A nanobody against a Bacteroidota general stress protein

The target, a general stress protein from Bacteroidota (possibly one domain of it): MFHIMKTSEDLQAALDASQEKPIVIFKHSATCPFSAAAQIEVAHAKHDLDVYGIVLQYTPDLKMEIAEKLDVEHQSPQAITVYKGKAVNHYWRGDIQERTLKNEVKELTEA

The starting nanobody: DVQLQASGGGSVQAGGSLRLSCVASQNIFSTSLSGWYRQVPGSQRERVALIGRGSTFYAGSVEGRFTISRDNAKNSIYLQMNNLKPEDSAVYYCRALYEDEYWGQGTQVTVSS

Backbone model:
Amino acid sequence: MFHIMKTSEDLQAALDASQEKPIVIFKHSATCPFSAAAQIEVAHAKHDLDVYGIVLQYTPDLKMEIAEKLDVEHQSPQAITVYKGKAVNHYWRGDIQERTLKNEVKELTEA
Amino acid sequence: DVQLQASGGGSVQAGGSLRLSCVASQNIFSTSLSGWYRQVPGSQRERVALIGRGSTFYAGSVEGRFTISRDNAKNSIYLQMNNLKPEDSAVYYCRALYEDEYWGQGTQVTVSS
């Protein structure tokens, strides 16, 4: 499932959803080649994961709010695994990979 | 290829403490979701504790007694186990989960009543 975030309310909904199961927050630039490659990885991952995405050109205020609330330095592109309202891990550029994201969410989800 | 080496197991009386160590052959713990799992013969491997870059998670049965930590300079994670109980007896395995997964060979913990 893929959700576009545009407002602080959208971010709060993502953090609330993370209380029940792990989610992925994905920050990307519409024009950067590193973001395009990362977007392909995330597009494959979204079939099994809940992804909450922002496009940095359209939501500049939200990128800093994410960094502040999760205590994760902003990077572009960036994927952050979030569970129970807290960042678990974060990845930048080529480290944003479908298999890594799926593995973490699966591990955090199971009992 | 990444190799994990677990150590620090042994025999202790109930109420005692042990510290497990897991050393990686490369810097893997700074970027992985890593942790400790345990297994009693005949049972499934059970998750004990996880550590990511910003968060830790514990099984309810060990919360408040066990502490997971990481030292990136030594390519290591640790499990401090306090107030040990006989039901904590198991083989303990460390794991690093990333694009692939890597397991240590395990270290035996035996807690006598």

The site on the target combines a helical face (R99, T100, N103, E104, E107 and L108), strand residues (Y83 and K86 through Y91) and nearby loops. Numbering runs sequentially along each chain and follows no antibody scheme.

Every structure and binding effect here is computed, and none is measured. Each design makes one swap in the reference, the best binder so far, and is compared with it.

1. Q: Binder L33, in CDR1, rests against target E104, E107 and L108. Is the L33→H variant predicted to lose affinity? A: Yes, a great deal. No reliable bound arrangement emerges. A polar ring is probably a poor substitute for leucine against L108 and the carbon stems of the glutamates. The starting design remains the reference.

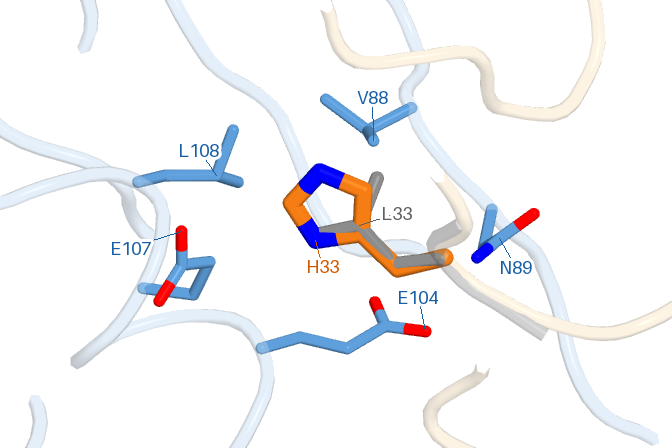
L33→H overlaid on the earlier pose near target V88, N89, E104, E107 and L108, with the old side chain gray, the new one orange and target residues blue. The close-ups each come from a single predicted structure, whose polar contacts are dashed; a bond that most other predictions lack is treated as absent in the text.

2. Q: Binder R95, in CDR3, forms a salt bridge with target E107. Does R95→N make the modelled association less stable? A: Yes, far less stable, and the binder's placement becomes uncertain. Asparagine is short and uncharged, so it presumably can neither reach the carboxylate well nor offset its charge. R95 stays.

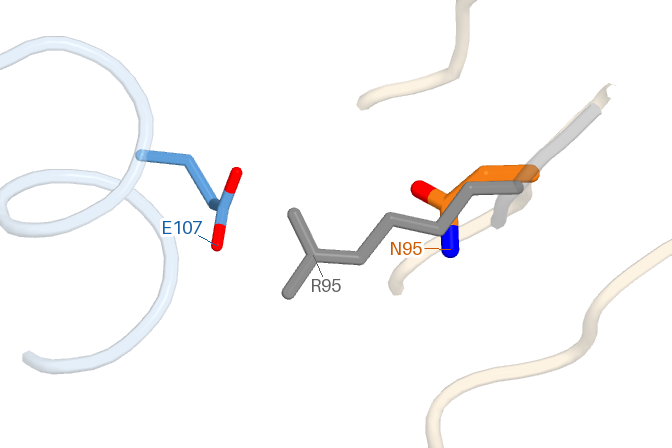
R95→N beside target E107.

3. Q: Binder L97, in CDR3, lies against target N103 and E107. Which label fits the prediction for L97→R: beneficial, detrimental or neutral? A: Strongly detrimental, with no dependable model of the complex. A positive charge near E107 might seem attractive, but binder R47 and R95 already pair with that glutamate. Another arginine may crowd them while giving up leucine's nonpolar fit. L97 is kept.

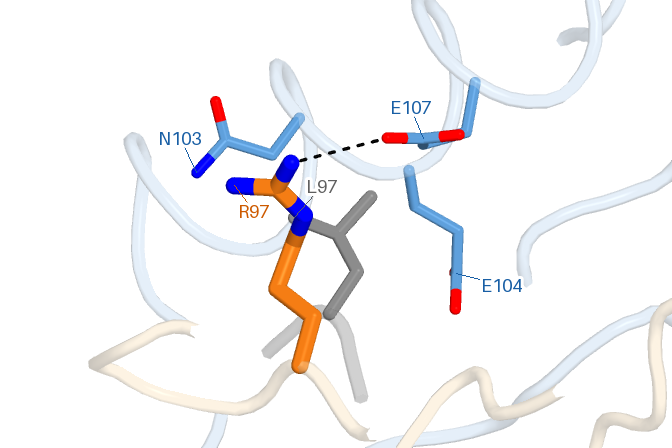
L97→R with target N103, E104 and E107.

4. Q: Binder R53, in CDR2, makes backbone hydrogen bonds to target V88 and N89, leans on N89 and H90, and hydrogen-bonds to H90. Is R53→L expected to cost affinity? A: Yes, predicted affinity falls. Leucine keeps the backbone bonds and still touches H90, but cannot hydrogen-bond to it. Binder Y98 and E99 also lose their backbone bonds to target N103. Arginine's polar tip likely helps seat the binder along the strand, and R53 stays.

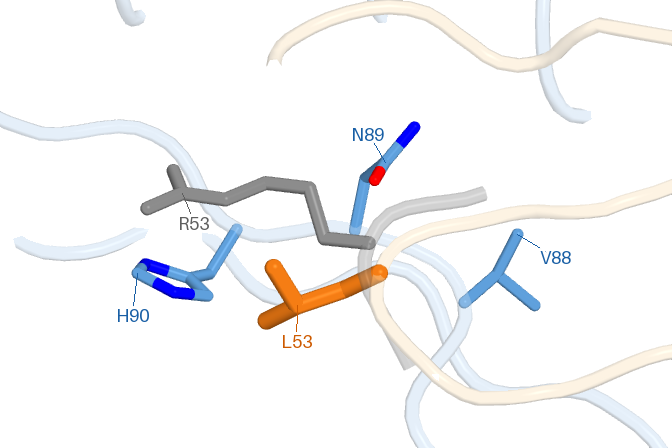
R53→L with target V88, N89 and H90.

5. Q: Binder G52, in CDR2, only grazes target V88 and N89. Does G52→A weaken the computed association? A: No, stability is about the same. The new methyl group meets V88, while binder L50 loses touch with target E107. The gain and loss may cancel, and the reference keeps glycine.

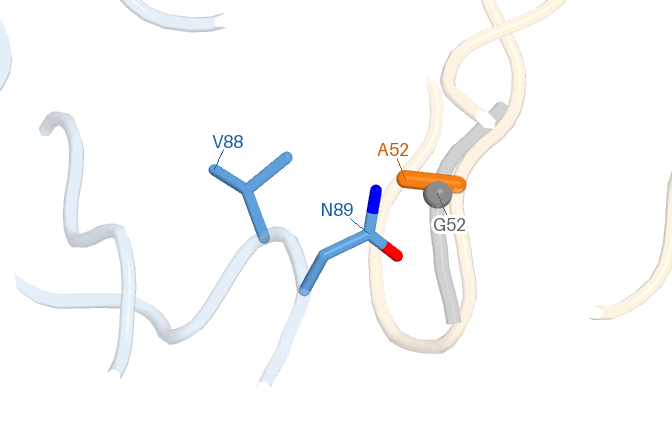
G52→A with target V88 and N89.

6. Q: R95→H puts a ring in place of the binder arginine that pairs with target E107. Is the predicted effect beneficial, detrimental or neutral? A: Detrimental. Histidine hardly reaches E107, binder Y37 and L50 stop pressing against that glutamate, and binder Y98 loses its bond to target N103. Shorter and mostly uncharged at neutral pH, histidine seems unable to stand in for arginine. The swap is dropped.

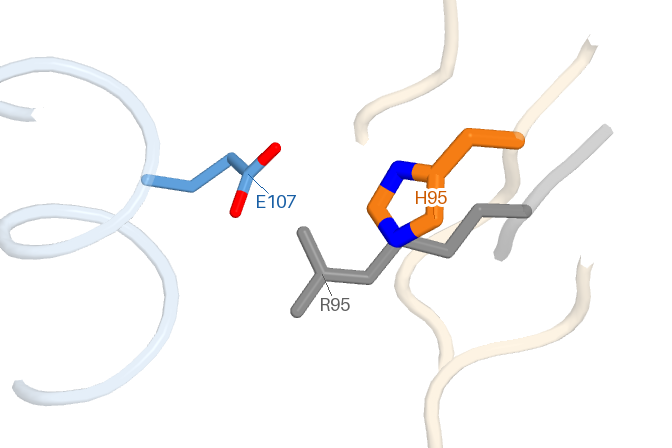
R95→H beside target E107.

7. Q: Binder E99, in CDR3, sits against the target's R99 and bonds through its backbone to target R99 and N103. Does the E99→R variant lose predicted affinity? A: No, it gains affinity in the model. The backbone bonds persist, and the side chain now lies against target Q97. Charge alone would suggest the opposite outcome, but the glutamate had no salt bridge to lose, and arginine's reach to Q97 may be what helps. This design becomes the reference.

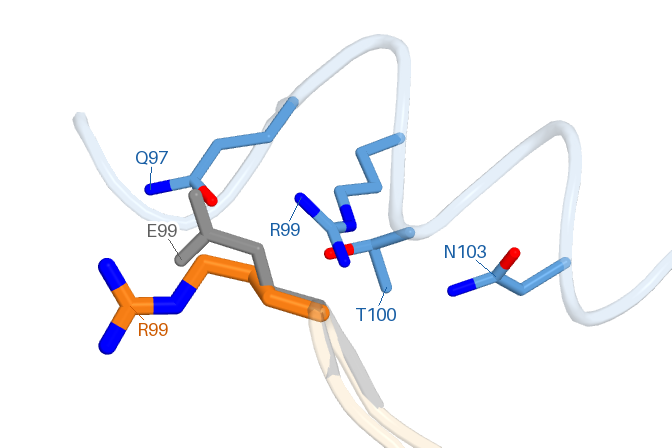
E99→R with target Q97, R99, T100 and N103.

8. Q: R95→A trims the binder's salt-bridge partner for target E107 down to a methyl group. Is the association predicted to become less stable? A: Yes, by a wide margin, and no trustworthy pose is found. With asparagine, histidine and now alanine all falling short, the position appears to need length and positive charge. The reference keeps R95.

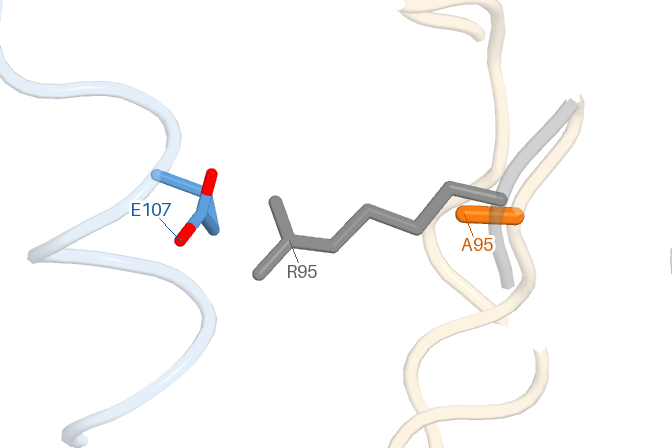
R95→A beside target E107.

9. Q: In the current reference, binder Y98 of CDR3 contacts target Y91 and T100, hydrogen-bonds to target D95, and bonds through its backbone to N103. Is Y98→L computed to be beneficial, detrimental or neutral? A: Beneficial. Leucine gives up Y91 and D95 but holds T100 and N103. Next door, binder R99 trades its packing against Q97 for a backbone bond to T100 and contact with the target's R99, despite their like charges. The smaller side chain may let the loop settle closer to the helix. The new reference carries E99→R/Y98→L.

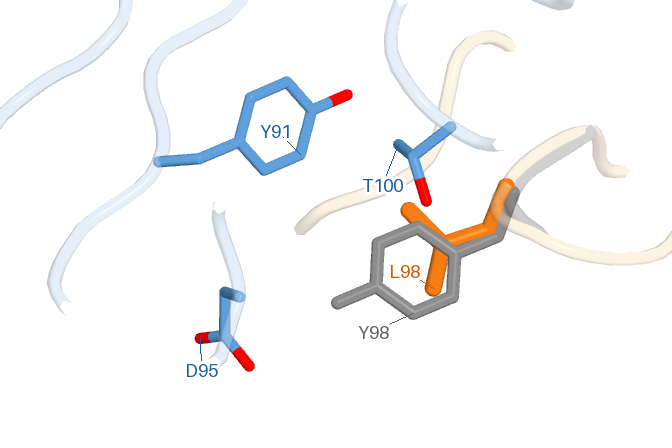
Y98→L with target Y91, D95 and T100.

10. Q: L97→D replaces the binder leucine lying against target N103 and E107. Does modelled affinity drop? A: Yes, sharply. Aspartate finds a salt bridge with target R99, but the leucine's contacts disappear. Binder S32 and G54 lose backbone bonds to target N89 and V88, and binder L33 leaves E107, although L50 and R95 pick up some packing. Since both charges fare badly here, nonpolar contact is probably what counts. L97 stays.

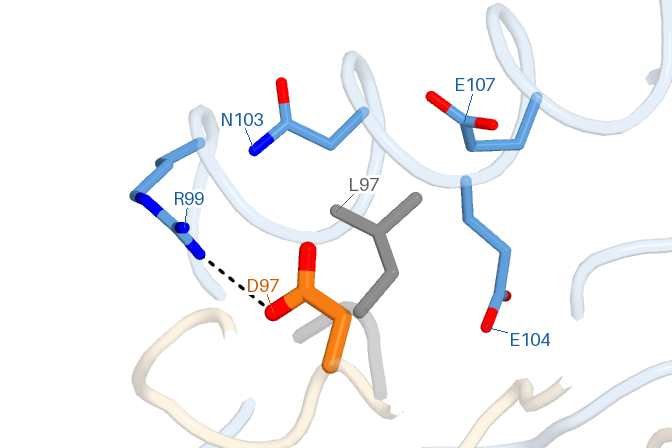
L97→D with target R99, N103, E104 and E107.

11. Q: G52→L adds a branched side chain where the binder's glycine just brushes target V88 and N89. Is the complex expected to be less stable? A: No, predicted stability hardly changes. Leucine reaches target V88, E104 and L108, and binder T31 and R53 gain hydrogen bonds to N89. However, binder S32 loses its bond to N89, and Y37 and L50 lose packing against E107. Filling this space seems only to redistribute contacts, so G52 remains.

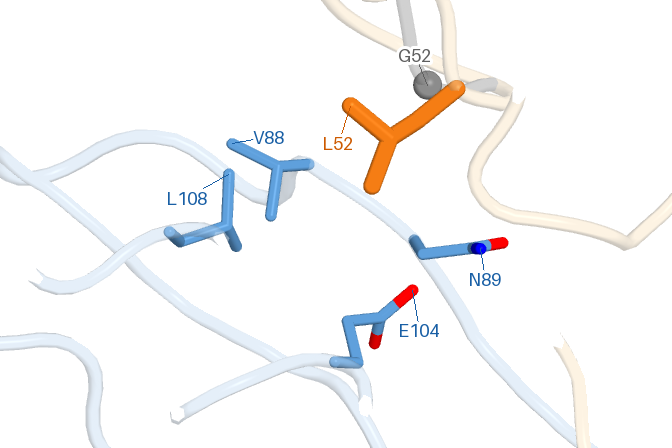
G52→L with target V88, N89, E104 and L108.

12. Q: G52→Y puts an aromatic ring at that same binder position, beside target V88 and N89. What is the predicted label: beneficial, detrimental or neutral? A: Severely detrimental. The model cannot place the binder with any certainty. The space that accepts alanine or leucine is probably too small for a rigid tyrosine, and the reference is unchanged.

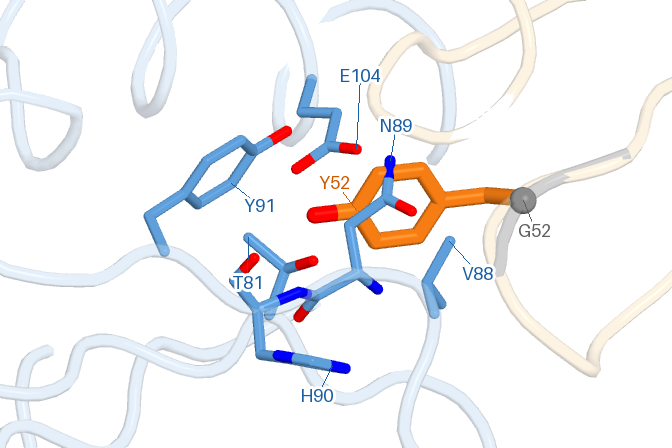
G52→Y overlaid on the earlier pose, with target T81, V88, N89, H90, Y91 and E104.

13. Q: Binder R99 now hydrogen-bonds to target Q97, rests against target R99, and makes backbone bonds to target R99, T100 and N103. Is the R99→G variant predicted to lose affinity? A: Yes, the loss is large. Glycine keeps only the backbone bonds to target R99 and N103. Binder L98, R53 and G54 also lose hydrogen bonds, to target N103, H90 and V88 respectively. Relief from like charges evidently does not make up for the missing side chain, and glycine may loosen the loop. Arginine stays.

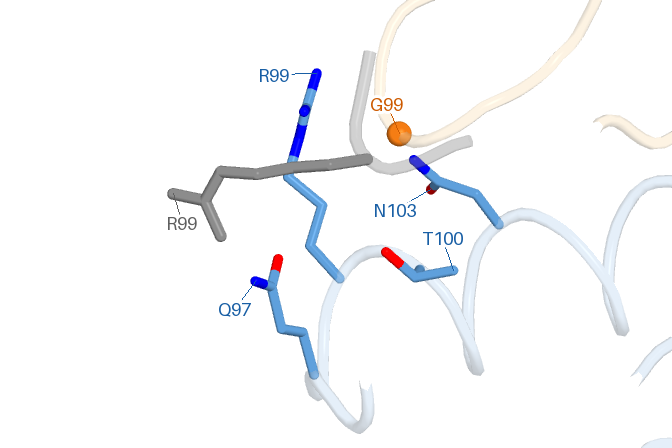
R99→G with target Q97, R99, T100 and N103.

14. Q: Binder G54, in CDR2, forms a hydrogen bond with target V88, backbone to backbone. Does G54→H destabilize the modelled association? A: No, it becomes more stable in the prediction. The backbone bond survives, while the ring nestles against target V72, A87, V88 and N89 and hydrogen-bonds to H90. Histidine appears to suit this unoccupied surface by offering both a flat face and a polar nitrogen. The reference now carries E99→R/Y98→L/G54→H.

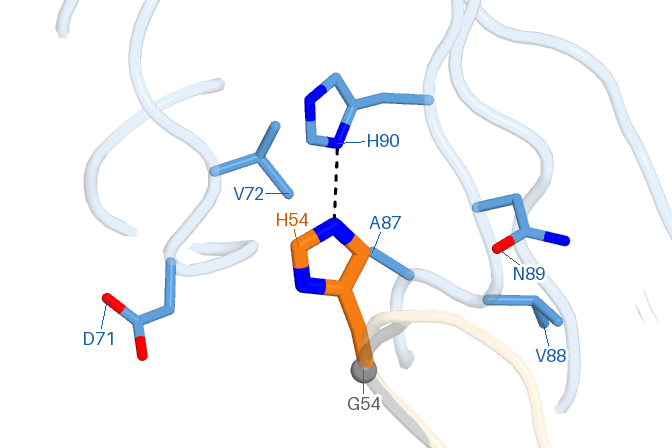
G54→H with target D71, V72, A87, V88, N89 and H90.

15. Q: L33→F enlarges the binder residue that sits against target E104, E107 and L108. Is the expected effect beneficial, detrimental or neutral? A: Detrimental. Phenylalanine keeps those neighbours and adds V88, and binder T31 gains a backbone bond to N89. Yet binder R53 loses its own backbone bond to N89, and L98 parts from target T100. Taken with the histidine result, this suggests that the spot prefers leucine's shape to a ring. L33 is retained.

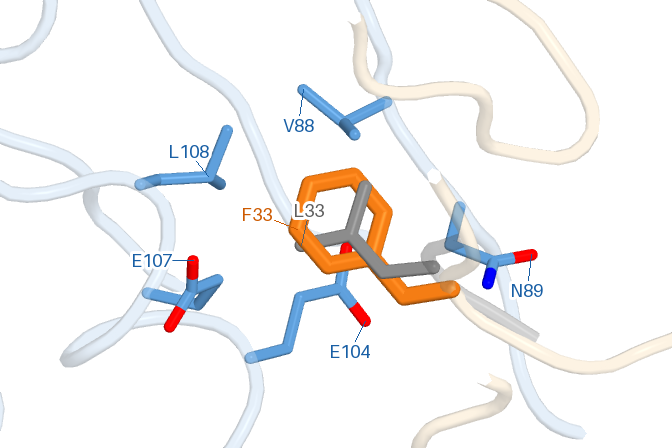
L33→F with target V88, N89, E104, E107 and L108.

16. Q: R95→Q offers a fairly long, neutral amide in place of the binder's salt bridge to target E107. Does computed affinity suffer? A: Yes, it declines. Glutamine makes only glancing contact with E107. Binder L50 gains target L108, while binder L98 loses T100. Polarity without arginine's charge and reach again appears insufficient, so R95 stays.

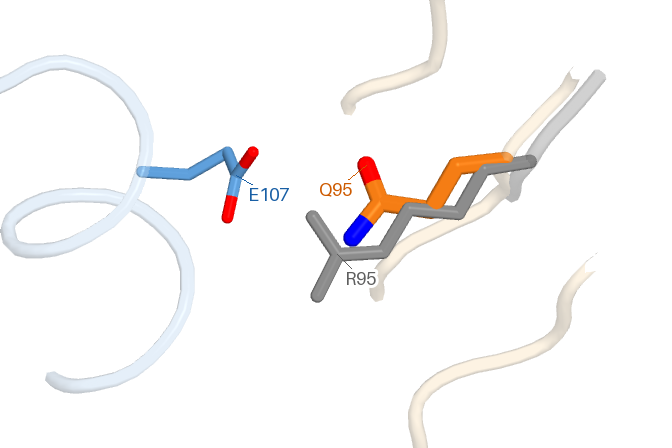
R95→Q beside target E107.

17. Q: Binder S32, in CDR1, bonds through its backbone to target N89. Does S32→H make the predicted association less stable? A: Yes, much less stable. The bond disappears, and histidine merely skims target N89, Y91 and T100. In CDR3, binder L97 and L98 lose their packing against N103 and T100. A backbone contact can still depend on its side chain, and the larger ring may push the loops out of position. Serine is kept.

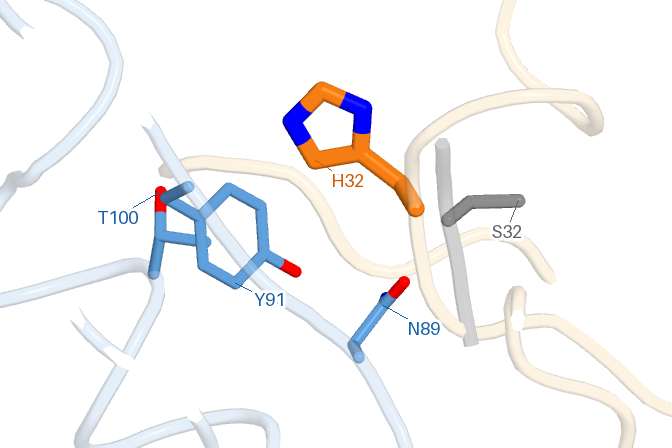
S32→H with target N89, Y91 and T100.

18. Q: Binder D100, in CDR3, forms a salt bridge with target R99. Would the prediction label D100→N beneficial, detrimental or neutral? A: Neutral. The similarly sized asparagine hydrogen-bonds to the same arginine, which seems to serve about as well as the charge pair. With no clear gain, the reference keeps D100.

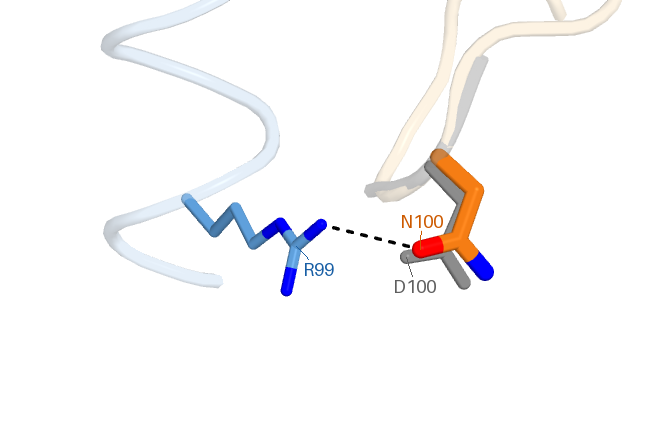
D100→N beside target R99.

The best design overall is design 14, carrying G54→H/Y98→L/E99→R. It is predicted to bind far better than the starting nanobody, and its interface is modelled with confidence.

Its sequence: DVQLQASGGGSVQAGGSLRLSCVASQNIFSTSLSGWYRQVPGSQRERVALIGRHSTFYAGSVEGRFTISRDNAKNSIYLQMNNLKPEDSAVYYCRALLRDEYWGQGTQVTVSS

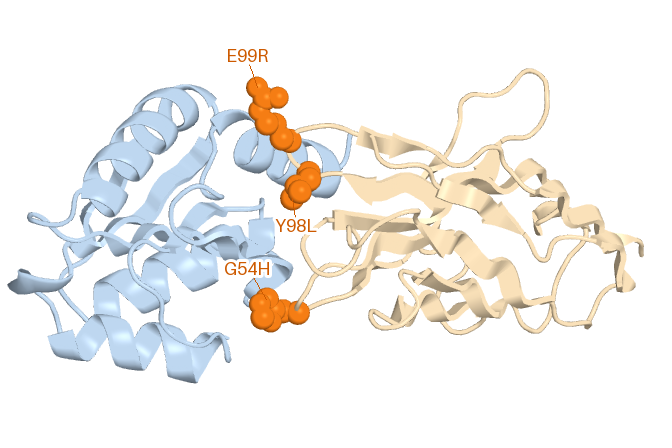
The final complex, with the target pale blue, the binder pale orange and the side chains that differ from the start as orange spheres.

So what does this target want from a binder? On the helix, the predictions favor a long, positive arginine at binder position 95 to pair with target E107, and leucines at 33 and 97 to cover the surface around it. Binder Y37, R47, L50 and F57 also contact the target in the model, although no swap tests them.

Along the target strand from A87 to H90, the predictions favor preserved backbone hydrogen bonds, with a small serine at binder 32, arginine at 53 and histidine at 54. Near target Q97, R99 and T100, they favor leucine over tyrosine at binder 98 and arginine over glutamate or glycine at 99. Binder 100 accepts aspartate or asparagine, and 52 accepts glycine, alanine or leucine.

The changes they argue against are shorter, neutral residues at binder 95, either charge at 97, leucine at 53, glycine at 99, and the rings tried at 32, 33 and 52. In these models, a new contact is worth judging together with whatever it displaces.